Sequence changes at the interface of a minibinder against a DinB family protein

The target was a DinB family protein from Planctomycetota bacterium, and the sequence used may be one domain of it. The binder was a 78-residue minibinder. All structures and all outcomes described here were computed; none was measured, and whether any of these designs binds is unknown.

Target sequence: MGKHHRPTYQGVCFMTAIEALTFSLHLSQGILLGTLSDLNDGDLSSRPVSGSNRLCWQLGHLILSERFLLGETGCSYPELPEGFADQHANNPEITTSEAPLAWTVADYTRLLQETRETSIASLGQMNEADLDKPNTGRLAPKAPTYGNLFELAAQHFIMHSGQVSVIRRKLGKPVLF

Starting binder sequence: SSPSTAFLEFLLDLLESGKLSPRTRIFVAALAALFITFSPDPDFSDEILERYYRNQERAASFFDFDGDDDDDEIRDLF

The predicted pose of the binder on its target:
């Protein structure tokens, strides 16, 4: 068991970019799922501010966005439930809907976990050079490499954790610690 | 305002400044999201929460993969 692939300098090991991204993906997953841990299914209809998207939509958007974002790196995801993608489309008919909830907190939690764990597993099959591969998707001008896409995936979970936290505060849920 | 509100307002001022690159805006938006998630202050006003949400929404447009510019298609028809 050698350190053949680990950078060293004067006997000191350095964290790799793969290791750093893997940590960030795990941490952002833990934070987001923590924000959902004490929610009731009815809370999914909450809007953080007037005219904003419902929490259920935001969680579905997050699932779809990560799969799209990291699909450009070759990550392959298990199929979503029938109708899921259409029900979380980013258009006014869907985002302004007051239709009855079709999915539970448990459903969103499972799909978020499955999505992120697949992302992490895909990253685990890469080496450091793979992180420099060009992004050929729509974000290429702003996120030119695979490494940038994984970084953005972690940040995207964090941003939505903040949106869930607004809802939590309005519902009187406790602050996480 | 409380120190927590002042710090959040500072981050929102930064996001609203127009001086951040798109990727730096994502980083600052994520920092603000962590702050609002873990801040022990229970009493952020509706005004600051709405301002926060609007800044998050603006930053998150970075991830808009299906919001194509229909105006470009219309211009192609000219």
């Amino acid at each position: 068991m050698g350190k053949h692939h680990r950078p060293t300098y004067q006997g000191v090991c350095f964290m790799t970019a793969i290791e750093a991204l893997t940590f960030s993906l795990h941490l952002s997953q833990g934070i987001l799922l923590g924000t959902l841990s004490d929610l009731n299914d009815g809370d999914l209809s909450s809007r953080p501010v007037s005219g904003s998207n419902r929490l259920c939509w935001q969680l579905g958007h997050l699932i779809l966005s990560e799969r799209f974002l990291l699909g450009e790196t070759g990550c392959s995801y298990p199929e979503l439930p029938e109708g899921f993608a259409d029900q979380h489309a980013n258009n006014p008919e869907i985002t302004t809907s007051e239709a009855p909830l079709a999915w539970t907190v448990a459903d969103y939690t499972r799909l978020l976990q499955e999505t992120r764990e697949t992302s992490i597993a895909s990253l685990g099959q890469m080496n450091e050079a793979d992180l420099d591969k060009p992004n050929t998707g729509r974000l290429a001008p702003k996120a030119p490499t695979y490494g940038n896409l994984f970084e953005l995936a972690a940040q995207h979970f964090i941003m939505h954790s903040g949106q869930v936290s607004v809802i939590r505060r309005k519902l009187g849920k406790p602050v996480l610690f | 305002s409380s120190p927590s509100t002042a710090f959040l307002e500072f981050l929102l001022d930064l996001l609203e400044s127009g001086k951040l690159s798109p990727r730096t805006r994502i980083f600052v938006a994520a920092l603000a999201a962590l702050f609002i998630t873990f801040s022990p202050d229970p009493d952020f006003s509706d005004e600051i929460l709405e301002r926060y949400y609007r800044n998050q929404e603006r930053a998150a447009s970075f991830f808009d993969f299906d919001g194509d510019d229909d105006d470009d298609e219309i211009r192609d028809l000219f």

In the starting model, the binder lay against the target mainly through its helices 2 and 3. On helix 2, binder residues I26, A30, A33, L34 and I36 packed along the target helix that carries Q155, I158, M159, G162 and R169, while F38 reached I31 and L176. On helix 3, Y53 met the target loop at P48, V49 and S52, and F62 and F63 covered K142, L152, H156 and M159. F65, in the loop that follows, rested on S65, F68, L69 and L139. This design was the first baseline. Each trial made a few changes together and was compared with the baseline of the moment.

Trial 1 combined A33L, L34M, Q56Y and F63Y. In the baseline, A33 packed on target I158 and M159, L34 on I158, and F63 on L152, H156 and M159, while Q56 only grazed M159 and Q163. The set was predicted to be strongly harmful, and the baseline was kept. The model could not place the changed residues with confidence, so their new contacts cannot be read. One possible reason is that leucine was too bulky for the place alanine had filled.

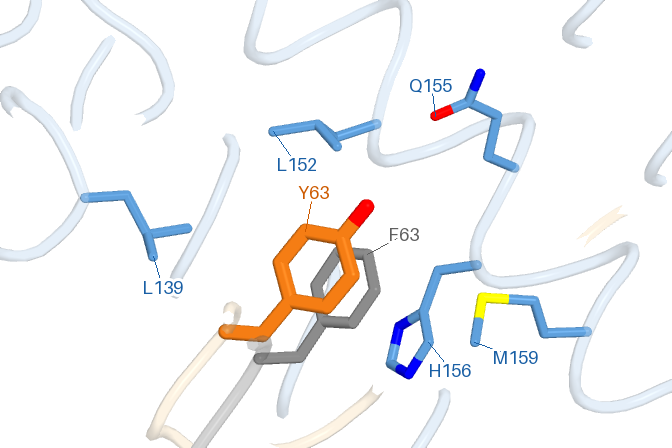
F63Y in trial 1, laid onto the earlier design's pose, with the old side chain gray, the new one orange and target residues L139, L152, Q155, H156 and M159 blue. Dashes in these pictures mark polar contacts in a single prediction; the text follows the consensus of the predictions, so the two can differ.

Trial 2 combined R23E, L34I, I36T and R54V. R23 had hydrogen bonded to target N148, and R54 to the backbone of S50. L34 packed on I158, and I36 packed on G162 and R169 while its backbone bonded to R169. The modelled interface deteriorated greatly, and the baseline stood. E23 and V54 held no steady contact, I34 still packed on I158, and T36 kept only the backbone bond. Threonine, smaller and more polar than isoleucine, probably suited this greasy contact less well.

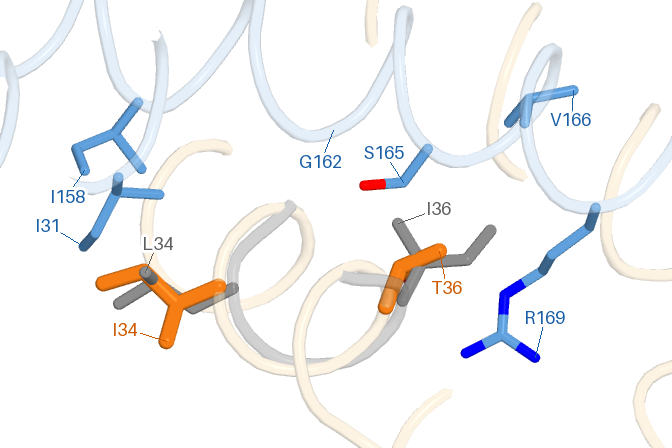
I36T and L34I in trial 2, with target residues I31, I158, G162, S165, V166 and R169.

Trial 3 combined Y52T, A60L and F65E. Y52 had packed on target G162 and V166, and A60 had just reached M159. F65 packed on S65, F68, L69 and L139, with a backbone hydrogen bond to R138. The trio outperformed the baseline in silico and replaced it. T52 kept V166, L60 packed on M159 and H160, and E65 formed a backbone hydrogen bond to K142. Y53 also gained V166, and Q56 bonded to the backbone of Q163. The larger hydrophobic side chain at position 60 may have helped by covering more of the target, though the three changes were not tested apart.

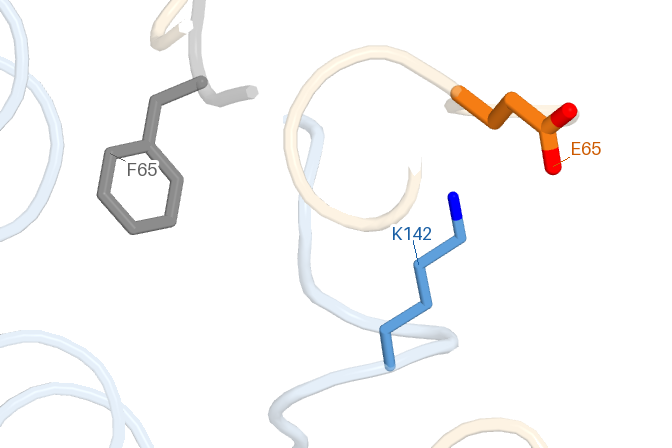
F65E in trial 3, with the old binder laid onto the new pose and target residue K142.

Trial 4 combined L49A, Y53M, E57L and R75K. L49 packed on target R169 and K170. Y53 packed on P48, V49, S52, Q58, Q163 and V166 and hydrogen bonded to Q58. E57 lay at the edge of Q163, and R75 touched nothing steadily. The set was expected to reduce affinity sharply, so the baseline remained. M53 kept only V49 and S52, A49 made slight contact with V49 and V166, and binder E50 lost its salt bridge with K170. Methionine has no hydroxyl with which to replace tyrosine's bond to Q58, a likely part of the loss.

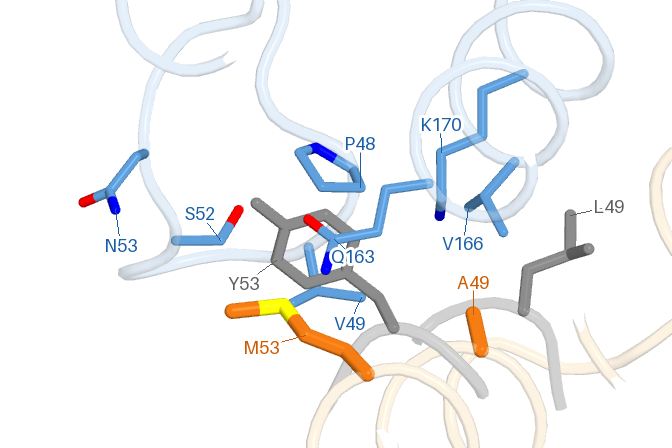
Y53M and L49A in trial 4, with target residues P48, V49, S52, N53, Q163, V166 and K170.

Trial 5 combined A33V, L60V and D76N. A33 now packed on target I158, L60 on M159 and H160, and D76, near the binder's C-terminus, on N90. In silico the set underperformed by a wide margin, and it was not carried forward. V33 packed on G162 instead of I158, and V60 hardly met M159. N76 actually gained hydrogen bonds, to H61 and to the backbone of N90. Valine is shorter than leucine, which may explain the weaker contact at position 60.

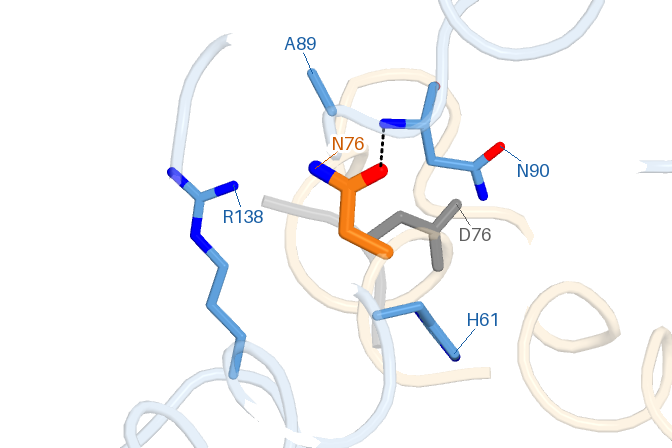
D76N in trial 5, with target residues H61, A89, N90 and R138.

Trial 6 combined A30F, F38S, Y53L and R75P. A30 lay lightly against target I158 and M159, F38 packed on I31 and F177, Y53 held its broad set of contacts with the bond to Q58, and R75 was free. The prediction was strongly unfavorable, leaving the baseline unchanged. F30 packed on Q155, I158 and M159, but S38 was left with a faint touch on V175, and L53 kept P48, V49 and Q163 without the bond to Q58. Serine is small and polar, so it probably could not replace phenylalanine beside I31 and F177.

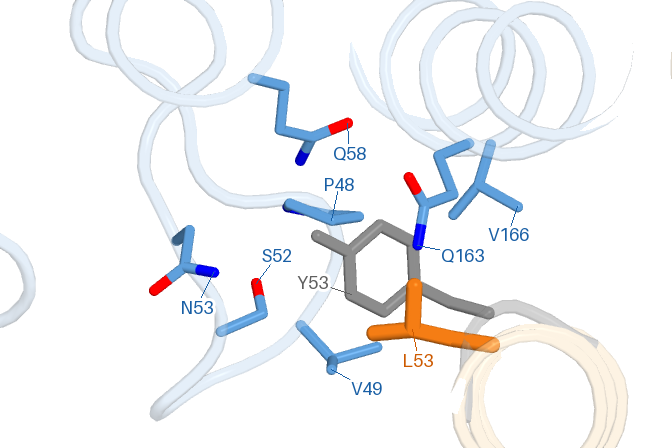
Y53L in trial 6, with target residues P48, V49, S52, N53, Q58, Q163 and V166.

Trial 7 combined S1E, I36L, Y53W and I74L. S1 made no steady contact. I36 packed on target G162 and R169, Y53 was as before, and I74 packed on F68 and R138. These changes were predicted to be harmful, and the baseline was retained. L36 moved its packing to S165, V166 and R169, and L74 added L139. W53 kept most of tyrosine's packing but lost Q58. Tryptophan is aromatic but lacks the hydroxyl, which may have counted against it; the contacts otherwise explain little.

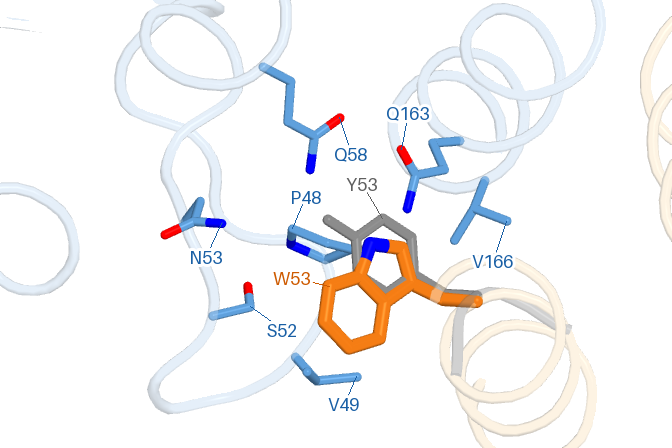
Y53W in trial 7, with target residues P48, V49, S52, N53, Q58, Q163 and V166.

Trial 8 combined I26A, A33Q, E57D and D66E. I26 packed on target Q155 and M159, and A33 on I158. E57 lay near Q163, and D66 brushed R138, L139, P141 and K142. Affinity was expected to fall considerably, and the set was dropped. A26 and E66 had no steady contact, Q33 packed on G162 rather than I158, and D57 stayed near Q163. Alanine was probably too short to take over isoleucine's contacts.

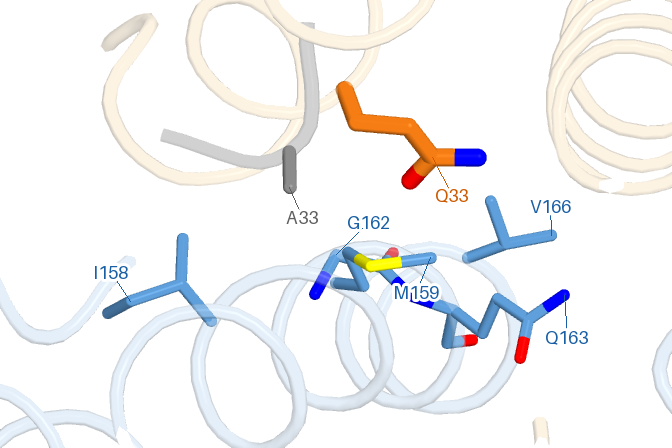
A33Q in trial 8, with target residues I158, M159, G162, Q163 and V166.

Trial 9 combined F38W, Y53V and S61W. F38 packed on target I31 and F177, Y53 held its usual contacts, and S61 sat close to K142. The modelled interface deteriorated, and the baseline stayed. W38 preserved both contacts and W61 made none. V53 kept P48, V49 and V166 but lost S52, Q163 and Q58, and binder residues D46 and E50 lost their salt bridges with K170. Valine's smaller, nonpolar side chain could not restore tyrosine's reach or its hydrogen bond, a plausible cause.

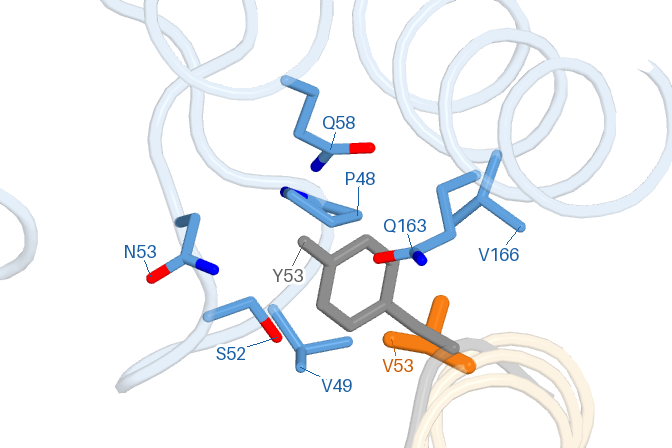
Y53V in trial 9, with target residues P48, V49, S52, N53, Q58, Q163 and V166.

Trial 10 combined A29W, D68N, R75M and D76S. A29 lay against target M159, D76 packed on N90, and D68 and R75 had no steady contact. The combination underperformed in silico, so the baseline was kept. W29 packed on M159 and M75 on P141, but S76 lost N90, and the backbone bonds of binder L77 and F78 to H61 disappeared. Serine's shorter, uncharged side chain may have been less able to stay in touch with N90.

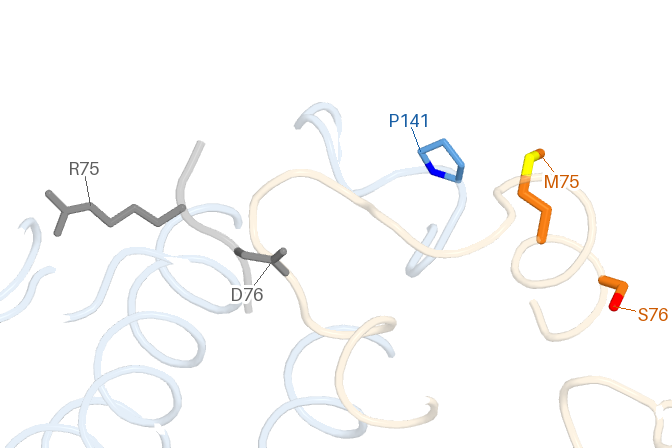
R75M and D76S in trial 10, with the old binder laid onto the new pose and target residue P141.

Trial 11 combined A33Q, F38H and Q56K. A33 packed on target I158, and F38 on I31 and F177. Q56 packed on G162 and Q163 and hydrogen bonded to the backbone of Q163. The set was predicted to be harmful and was not adopted. Q33 gained packing on M159 and G162 and hydrogen bonds to Q163, H38 kept its neighbors, and K56 packed on M159 and Q163. Meanwhile I36 lost G162 and R169. Histidine is more polar than phenylalanine, perhaps making it a poorer partner for I31 and F177.

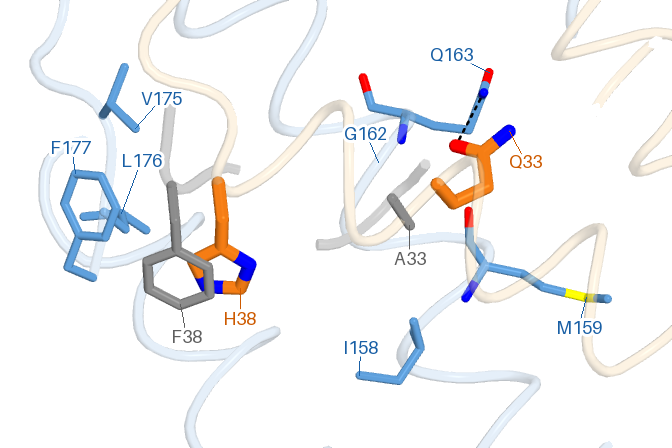
F38H and A33Q in trial 11, with target residues I158, M159, G162, Q163, V175, L176 and F177.

Trial 12 combined S39D, R75I and L77I. The backbone of S39 bonded to target R169, R75 was free, and L77 packed on F68 while its backbone bonded to H61 and S65. Affinity was expected to drop, and the baseline did not change. D39 kept its bond and I75 remained without contact. I77 added packing on L139 and exchanged the backbone bond to H61 for one to H156. These contacts do not account for the result.

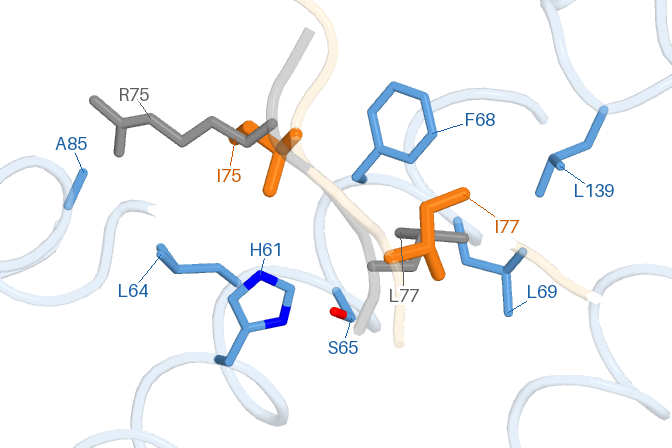
L77I and R75I in trial 12, with target residues H61, L64, S65, F68, L69, A85 and L139.

Trial 13 combined F38Q, F62Y, E65Q and F78W. F38 packed on target I31 and F177, and F62 on K142 and L152. The backbones of F62 and E65 bonded to K142, and that of F78 to H61. The prediction was again compared with the baseline from trial 3, and it came out harmful; that baseline was kept. Q38 made only loose contact around F177, Y62 lost L152, and Q65 merely neared K142, although W78 added H156. Glutamine is polar, and so probably a weak substitute for phenylalanine at position 38.

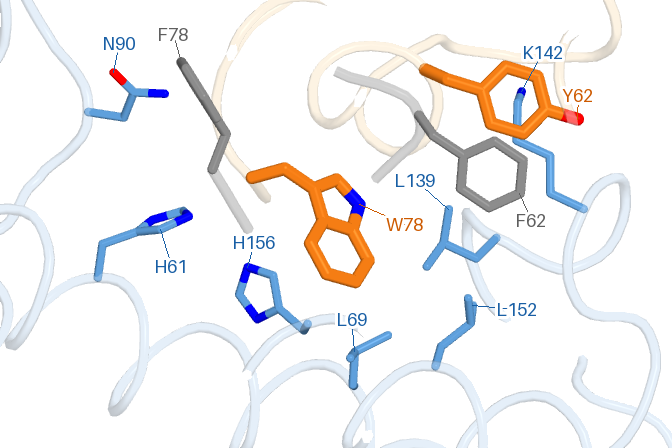
F78W and F62Y in trial 13, with target residues H61, L69, N90, L139, K142, L152 and H156.

Trial 14 combined R23I, R25K, A33S and Q56I. R23 hydrogen bonded to the backbone of target K142, R25 was free, A33 packed on I158, and Q56 packed on G162 and Q163 with its bond to the backbone of Q163. The modelled interface improved, and the set became the new baseline. S33 kept I158 and bonded to the backbone of M159, while I56 gave up its hydrogen bond but packed on M159, G162 and Q163. I23 was left near K142 and L152, and K25 stayed free. Serine is small and polar, so it may have added a bond without crowding; no single change can be given the credit.

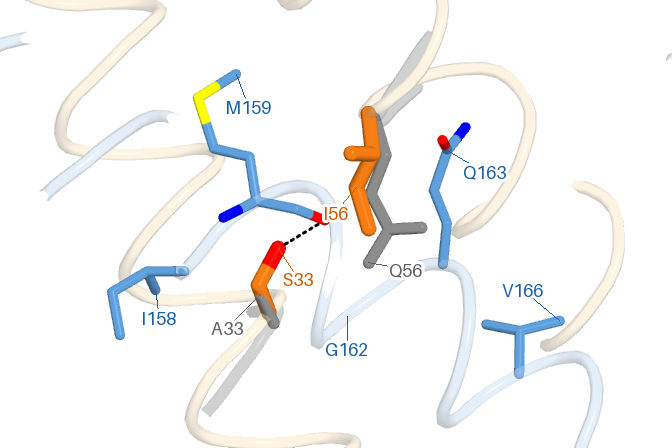
Q56I and A33S in trial 14, with target residues I158, M159, G162, Q163 and V166.

Trial 15 combined I26V, E50D and G67A. I26 packed on target Q155 and M159, E50 packed on V49, and G67 had no steady contact. The changes were predicted to be harmless, with about the same result, and the baseline was retained. V26 kept both contacts, and A67 made none. D50 gained a salt bridge with K170 while binder D46 lost its own, an exchange of like charges that may have balanced out.

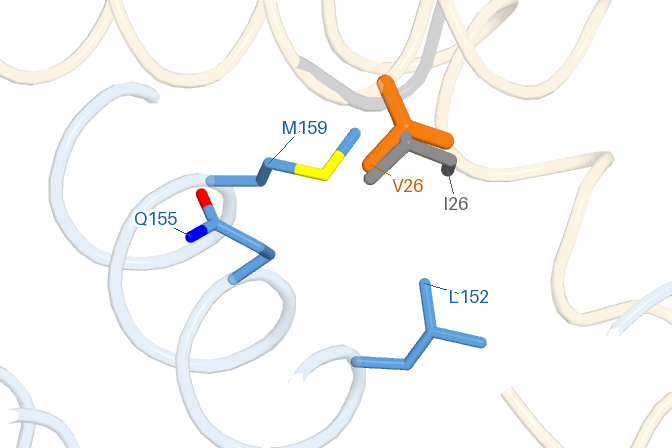
I26V in trial 15, with target residues L152, Q155 and M159.

The best design overall was therefore the one from trial 14, which carried Y52T, A60L and F65E together with R23I, R25K, A33S and Q56I. It was predicted to be far better than the starting design.

Final binder sequence: SSPSTAFLEFLLDLLESGKLSPITKIFVAALASLFITFSPDPDFSDEILERTYRNIERALSFFDEDGDDDDDEIRDLF

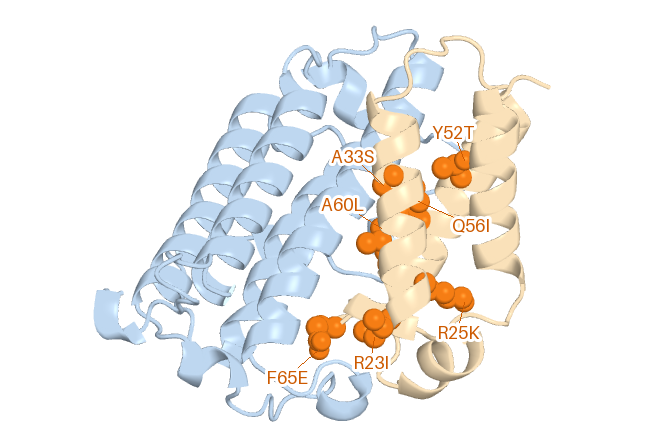
The whole final complex, with the target pale blue, the binder pale orange and the side chains that differ from the start shown as orange spheres.

Because the changes were tested in groups, the lessons are leanings rather than proofs. The predictions favored a tyrosine at position 53, where it met the target's P48 to S52 loop, Q58 and Q163; methionine, leucine, tryptophan and valine all appeared in sets that did worse. They favored phenylalanine at 38, against I31 and F177, over serine, histidine, glutamine and even tryptophan. Along the target helix from Q155 to R169, they favored isoleucine at 36 and a branched hydrophobic residue at 26, where valine served about as well as isoleucine but alanine came with a large loss. Position 33 seemed to want a small side chain, serine above all, since leucine, valine and glutamine all came in losing sets. Leucine at 60 and isoleucine at 56 gave hydrophobic cover around M159. Near the target's positively charged R138 and K142, glutamate at 65 belonged to the better designs, while phenylalanine and glutamine did not. What the predictions advise against is trimming these hydrophobic anchors, crowding position 33, or counting new contacts alone as progress.